The target is the HTH LytTR-type domain-containing protein from Lachnospiraceae.

Target sequence: MKINQFRDPGLEEDYMDVHYREYNDEIRRILALTESGNTLWGKREGVQSCLSPEEIYYFETVDRKCFACLKEEVYQVEFGIQSAVERFGPLGFVRISKSAAVNVYKVRQLTADMNMRMQLLLDNGEKVVLNRSYKNEFLQFIKERRMQK

Starting minibinder sequence: QASPEELDRLGREFLEAMEELIRTGSPEAFRRFEAAFKRYIRDLPSEEAWGVYEARRQGAIEYYARQQ

Folding the sequences together gives this model.
Amino acid sequence: MKINQFRDPGLEEDYMDVHYREYNDEIRRILALTESGNTLWGKREGVQSCLSPEEIYYFETVDRKCFACLKEEVYQVEFGIQSAVERFGPLGFVRISKSAAVNVYKVRQLTADMNMRMQLLLDNGEKVVLNRSYKNEFLQFIKERRMQK
Amino acid sequence: QASPEELDRLGREFLEAMEELIRTGSPEAFRRFEAAFKRYIRDLPSEEAWGVYEARRQGAIEYYARQQ
Repeated sequence: MKINQFRDPGLEEDYMDVHYREYNDEIRRILALTESGNTLWGKREGVQSCLSPEEIYYFETVDRKCFACLKEEVYQVEFGIQSAVERFGPLGFVRISKSAAVNVYKVRQLTADMNMRMQLLLDNGEKVVLNRSYKNEFLQFIKERRMQK
Repeated sequence: QASPEELDRLGREFLEAMEELIRTGSPEAFRRFEAAFKRYIRDLPSEEAWGVYEARRQGAIEYYARQQ
């Protein structure tokens, strides 16, 4: 295995890029040593499961309980929306209300309902409410990611 | 804060509201379903809350699908 090391005092945060031909036990062990913000655990039926952030459609908090919503399944997580956005913002999560954050890569459309409330249509057919106070933050987040791609 | 008996009542009310929503699909039934959900999940132990949330999510998905 080849390892390249670079000192960069300009970084705001240390990071590591892992390049591999095959996802094997060696790579898995290396990634486990870097137990940082991209690994998340969710609880369902009393069982802890390791969740893939890219499979999560949105997080929502109801009465201090936070849920990670996948395509069909729901898991409870032990962090709130602010933490979710801070940890998973680089993976496309942006706040859409006081109590919710959405994965922009799961959003198909922004629409308005009959009461002029803004809604996001997700690619599983689900609609979630985009709070008006978060509209500009949401649109700026999308714009920045289009410019990066 | 809720007693076991109160939790049982809130759970039955949630299920009844869900059945009414499935049967009618009306905006009023949806509003009652959402209200029953909020009352129930507030007092529910954390380890049980995921299932009630999931049921509410499914009900909302089906409701909005029928509005088209």

All structures and binding outcomes here are computed predictions, and none has been measured.

## Design 1: positions 53 and 56

The binder with Y to R at position 53 and R to A at position 56 is predicted to bind far less avidly than the baseline, meaning the best design so far, here the starting sequence. Binder Y53 hydrogen-bonds to target E60 and lies against V62, F67, C69 and V74, while binder R56 forms a salt bridge with E60. The variant has no reliable pose, plausibly because it gives up both aromatic packing and the existing bonds to E60.

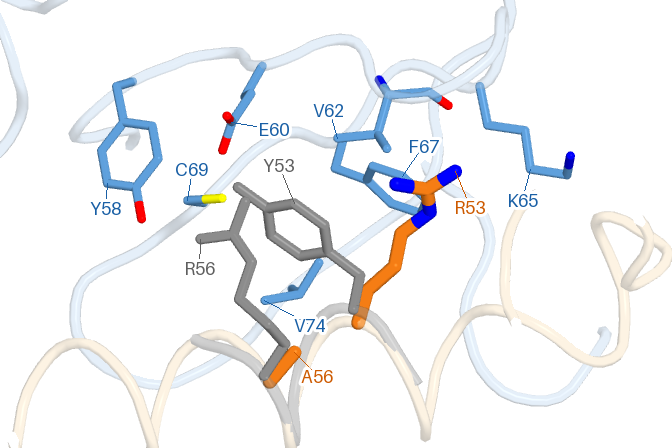
Mutations at 53 and 56, overlaid on the baseline pose near target E60, V62 and F67, with old side chains gray, new ones orange and target residues blue. The close-ups each come from a single predicted structure, whose polar contacts are dashed; the text counts only contacts that most of the models share.

## Design 2: positions 42 and 56

Changing R to A at both positions 42 and 56 seems to hurt predicted binding severely. In the baseline, binder R42 rests against target D63 and binder R56 pairs with target E60. The variant cannot be placed confidently. Losing positive charge beside these acidic residues is a possible cause, though neither mutation is tested alone.

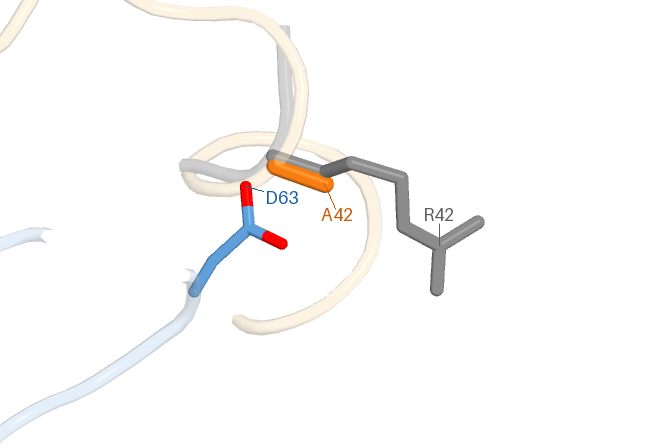
R to A at position 42, overlaid on the baseline pose beside target D63.

## Design 3: position 57

Computationally, the binder carrying R to H at position 57 binds unfavorably compared with the baseline. Binder R57 forms a salt bridge with target E126 and hydrogen-bonds to Y58 and the backbone of L70 and E73. Histidine hydrogen-bonds to Y58, E126 and the backbone of L70 and K71, and binder Y64 gains contact with target K127. The salt bridge is gone, however, which suggests that arginine's charge and reach matter here.

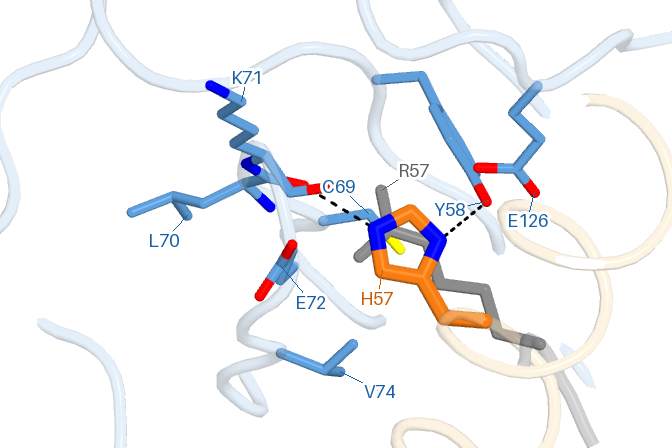
R to H at position 57, with target Y58, L70, K71 and E126.

## Design 4: position 37

Our model suggests that F to V at position 37 hinders recognition of the target. Binder F37 contacts target V62, whereas the shorter valine makes no lasting contact. Binder K38 and I41 now touch V62 but apparently do not make up for the ring, and binder E54 loses its hydrogen bond to the target V74 backbone.

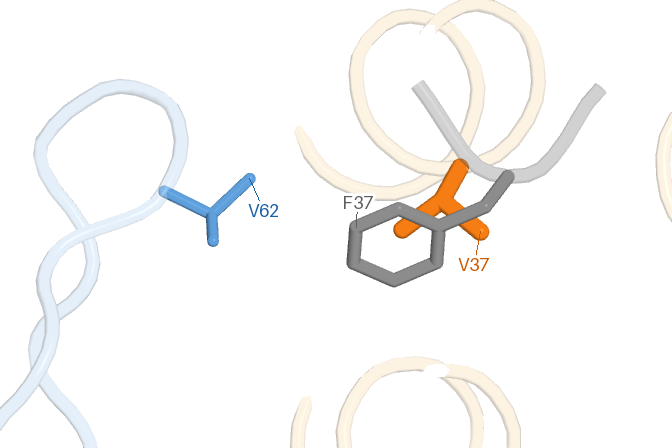
F to V at position 37, beside target V62.

## Design 5: position 54

The predicted binding outcome for E to R at position 54, relative to the baseline, is a large gain. Binder E54, in helix 3, forms a salt bridge with target R44 and both touches V74 and hydrogen-bonds to its backbone. Arginine only grazes V74, so its own contacts do not explain the result.

Elsewhere, the backbone of binder L44 gains a hydrogen bond to target K65, and binder S46 bonds to target Q76 through backbone and side chain, while binder A49 loses contact with target F67. The mutation may let this stretch of the binder settle more favorably. This design becomes the baseline.

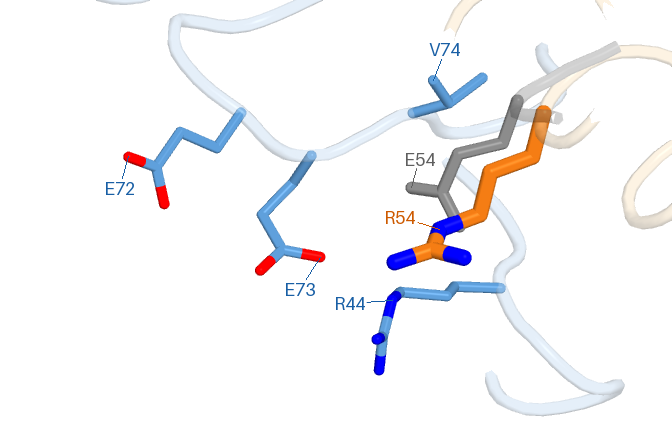
E to R at position 54, with target R44, E72, E73 and V74.

## Design 6: positions 41 and 60

Grafting I to F at position 41 and A to Q at position 60 onto the baseline greatly loosens its modelled grip on the target. Binder I41 sits against target V62, K65 and F67, with its backbone hydrogen-bonded to K65. Phenylalanine keeps that packing and adds D63, but the hydrogen bond disappears, as do those from binder L44 and S46. Neither residue at position 60 engages the target consistently.

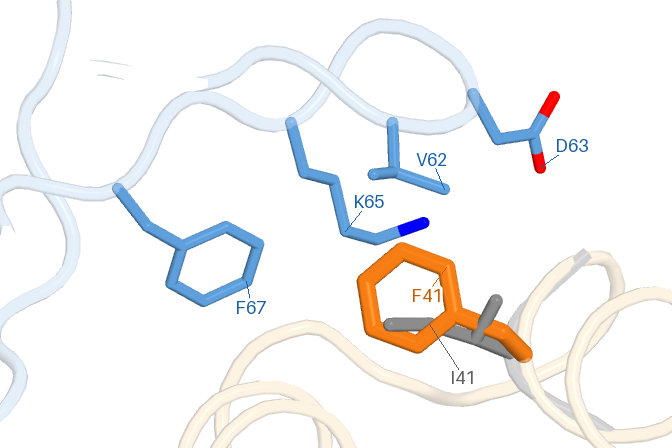
I to F at position 41, with target V62, D63, K65 and F67.

## Design 7: positions 46 and 53

The binder with S to E at position 46 and Y to I at position 53 is expected to bind far less avidly than the baseline. No dependable pose emerges. Binder S46 normally hydrogen-bonds to target Q76, and binder Y53 to target E60. Isoleucine is hydrophobic but lacks tyrosine's ring and hydroxyl, and glutamate puts a longer, charged group in place of serine, so either could contribute.

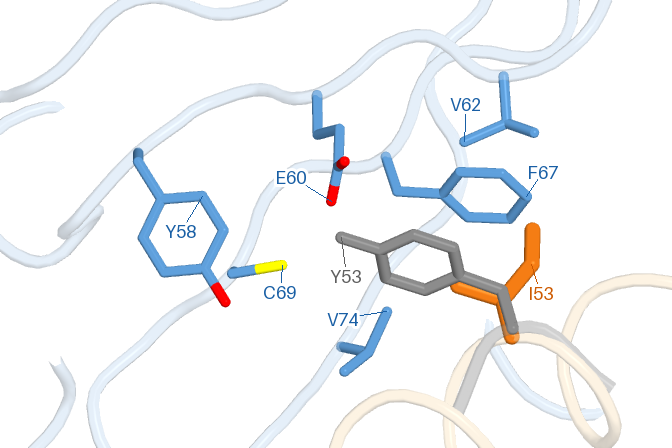
Y to I at position 53, overlaid on the baseline pose near target E60, F67 and V74.

## Design 8: position 41

On its own, I to F at position 41 seems to hurt predicted binding severely. The ring again adds target D63 to the isoleucine's packing partners, but the pose shifts. The backbone hydrogen bonds from binder positions 41 and 44 to target K65, and from binder S46 to target Q76, are lost, and binder R42 leaves D63. The bulkier side chain probably disturbs the fit, and could suffice to explain design 6.

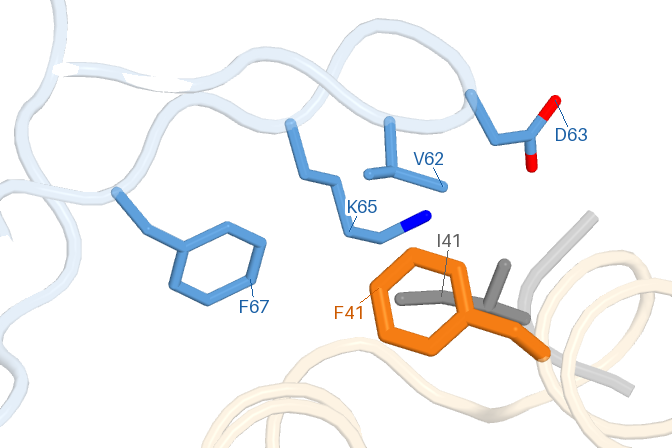
I to F at position 41 alone, beside target V62, D63, K65 and F67.

## Design 9: position 49

Computationally, the binder carrying A to L at position 49 binds very unfavorably compared with the baseline. Binder A49, in helix 3, lies against target K65, and with leucine there the complex is not confidently predicted. A likely reading is that the space fits a methyl group and little more.

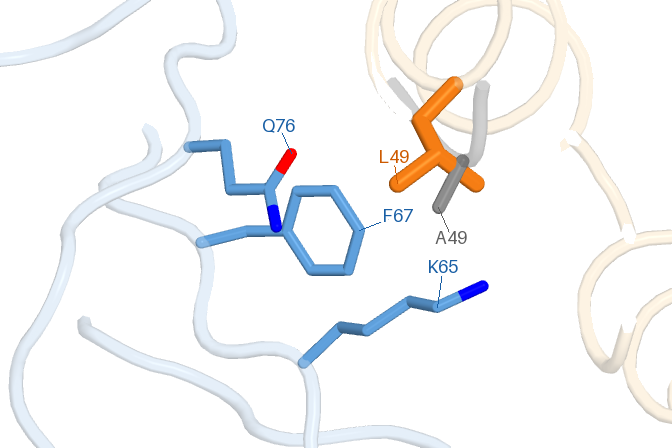
A to L at position 49, with target K65, F67 and Q76.

## Design 10: positions 37 and 49

Our model suggests that F to V at position 37 with A to Y at position 49 strongly hinders recognition. The original residues contact target V62 and K65 respectively, and the variant's placement is uncertain. Valine at 37 is already unfavorable in design 4, and tyrosine may add crowding at 49.

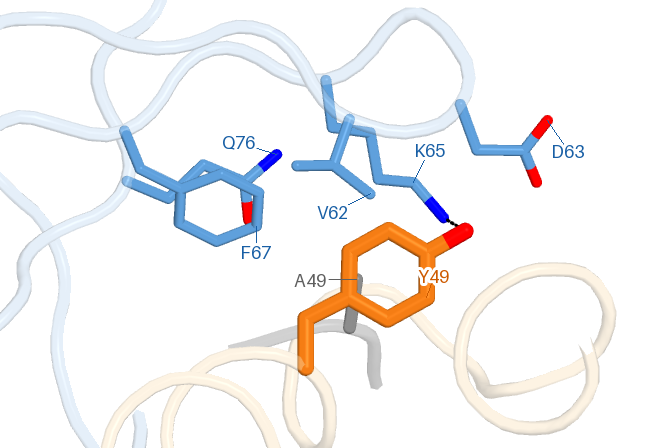
A to Y at position 49, near target V62, K65, F67 and Q76.

## Design 11: positions 42 and 46

The predicted outcome for R to L at position 42 with S to A at position 46 is a large loss against the baseline. Leucine removes the positive charge beside target D63, and alanine removes the hydroxyl that bonds to target Q76. Both polar groups may matter, but there is no trustworthy pose and the effects cannot be separated.

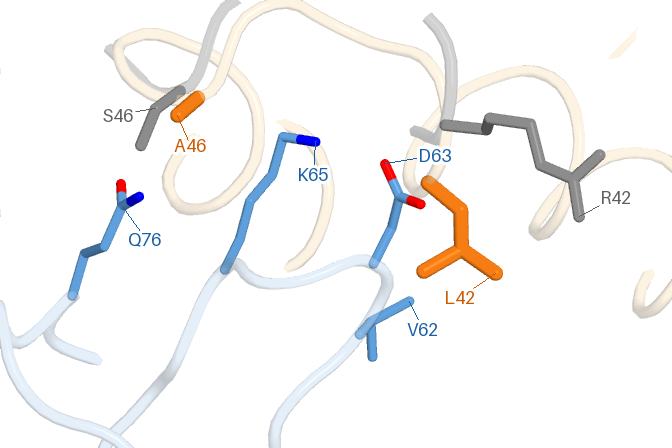
R to L at 42 and S to A at 46, overlaid on the baseline pose near target D63 and Q76.

## Design 12: positions 45 and 57

Grafting P to W at position 45 and R to K at position 57 onto the baseline greatly loosens its predicted grip. Binder P45, in a loop, only brushes target K65, whereas binder R57 bonds to target Y58, E126 and nearby backbone. The variant has no clear binding mode. Lysine keeps the charge but lacks arginine's branched hydrogen-bonding group, and replacing proline may alter the loop.

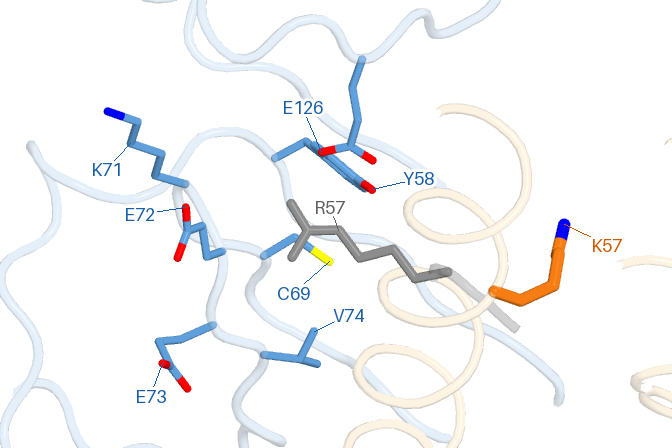
R to K at position 57, overlaid on the baseline pose near target Y58, E73 and E126.

## Design 13: position 53

The binder with only Y to R at position 53 is predicted to bind far less avidly than the baseline. It adopts a different pose, in which R53 touches target G125 in place of tyrosine's partners E60, V62, F67, C69 and V74. Although arginine could in principle pair with E60, this largely hydrophobic strand surface appears to prefer an aromatic ring with a polar tip.

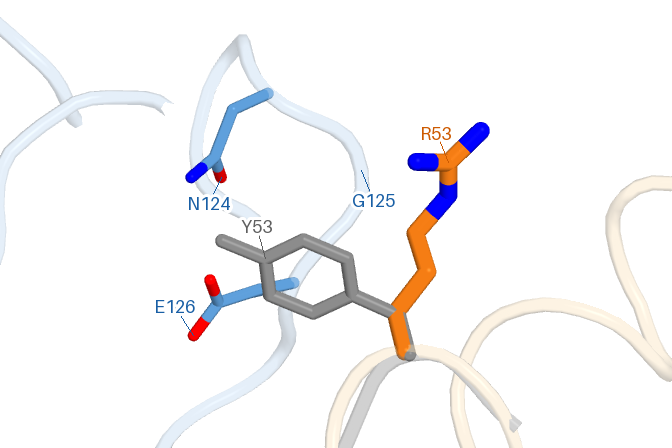
Y to R at position 53, with the old binder overlaid on the new pose near target N124, G125 and E126.

## Design 14: positions 37 and 49

Combining F to V at position 37 with A to V at position 49 seems to hurt predicted binding severely. No reliable pose shows what becomes of the contacts with target V62 and K65. The result fits a need for a small residue at binder position 49, but does not establish that valine is too large, since the mutation at 37 carries its own cost.

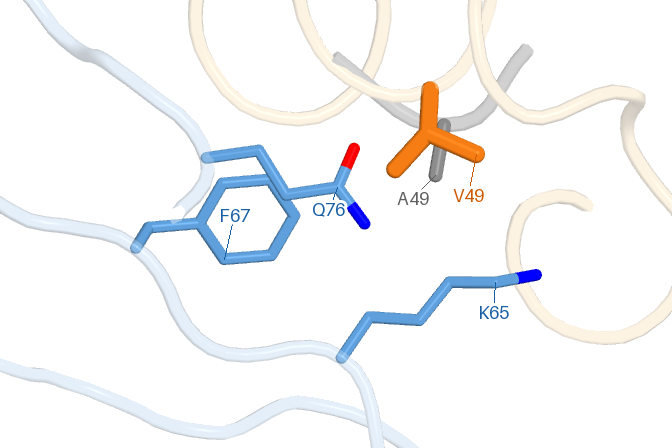
A to V at position 49, with target K65, F67 and Q76.

## Design 15: positions 64 and 65

Computationally, the binder carrying Y to H at position 64 and A to R at position 65 binds favorably compared with the baseline. Both lie near the end of helix 3, without persistent target contact before or after. Binder R57 gains a hydrogen bond to the backbone of target E72, so the benefit may be indirect, but the contacts do not show which mutation is responsible. Both are carried forward with R54 as the new baseline.

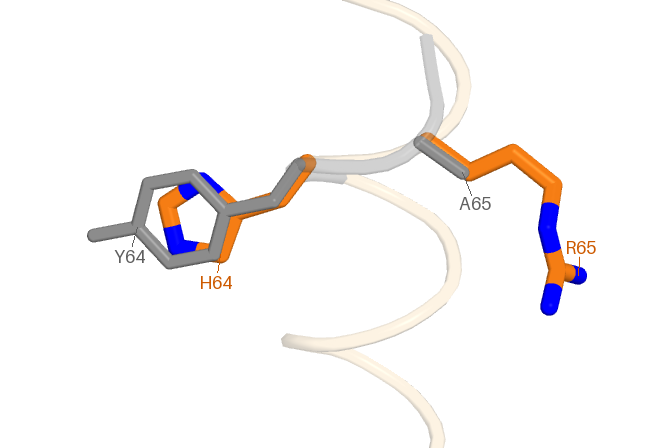
Y to H at 64 and A to R at 65, with no target residue close enough to draw.

## Design 16: positions 31 and 61

Our model suggests that R to E at position 31 with I to L at position 61 strongly hinders recognition. Binder position 31, in helix 2, has no stable target contact in either form. Leucine at 61 keeps isoleucine's contact with target E126 and adds N124. These contacts do not explain the loss, which could stem from the charge reversal or the altered side-chain shape.

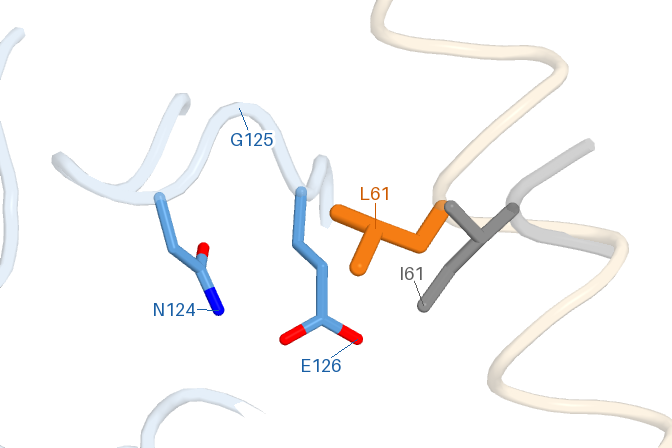
I to L at position 61, with target N124, G125 and E126.

## Design 17: positions 41 and 54

The predicted outcome for I to F at position 41 with R to A at position 54 is a loss against the baseline. Alanine sits against target V74, which arginine hardly reaches. As in design 8, however, binder positions 41, 44 and 46 lose their backbone hydrogen bonds, and binder R42 leaves target D63. The drop is milder here, but the baselines differ, so alanine cannot be credited.

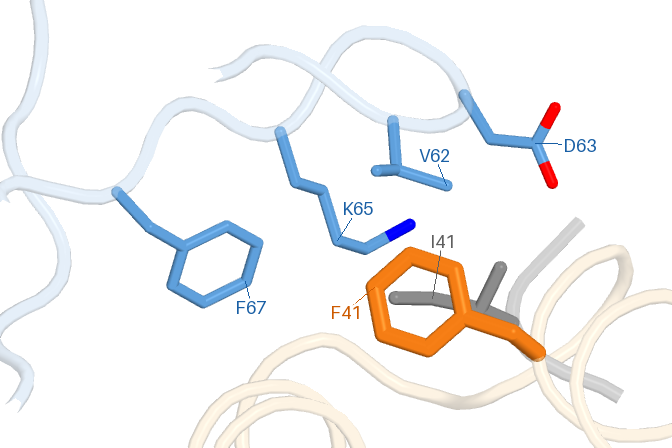
I to F at position 41, near target V62, D63, K65 and F67.

## Overall result

Design 15 is the best overall and is predicted to bind far better than the start. It carries E to R at position 54, Y to H at position 64 and A to R at position 65.

Final sequence: QASPEELDRLGREFLEAMEELIRTGSPEAFRRFEAAFKRYIRDLPSEEAWGVYRARRQGAIEYHRRQQ

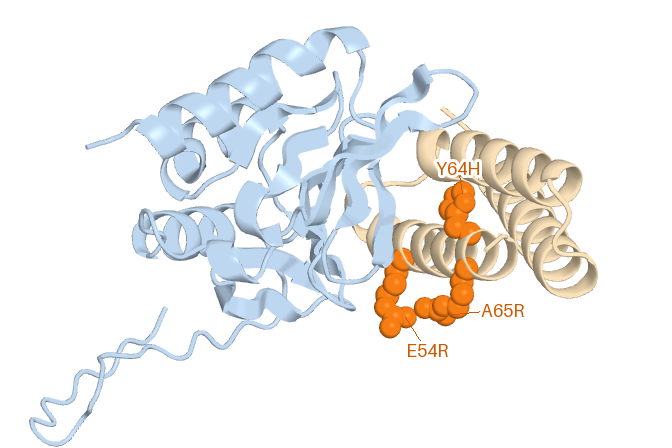
The final complex, with the target pale blue, the binder pale orange and side chains that differ from the start as orange spheres.

The predictions favor a binder that covers the target's strand surface around V62, F67, C69 and V74 with well-fitted hydrophobic groups. On the binder, this means tyrosine at 53, which also bonds to target E60, phenylalanine at 37 and isoleucine at 41, with a small alanine at 49 beside target K65. Binder W50 lies against target R44, E45, V74 and Y75, and binder I61 against E126, though W50 is never varied and I61 never alone.

Around this core, the predictions favor arginine at 57 to link target Y58, E126 and the loop backbone from L70 to E73. They also favor keeping the hydrogen bonds from binder I41 and L44 to target K65 and from binder S46 to target Q76. Support for serine at 46, and for arginines at 42 and 56 facing target D63 and E60, comes only from paired mutations. Arginine is preferred to glutamate at 54, and histidine with arginine at 64 and 65, despite little direct contact. The changes to avoid are phenylalanine at 41, added bulk at 49, valine at 37, and replacement of Y53 or R57.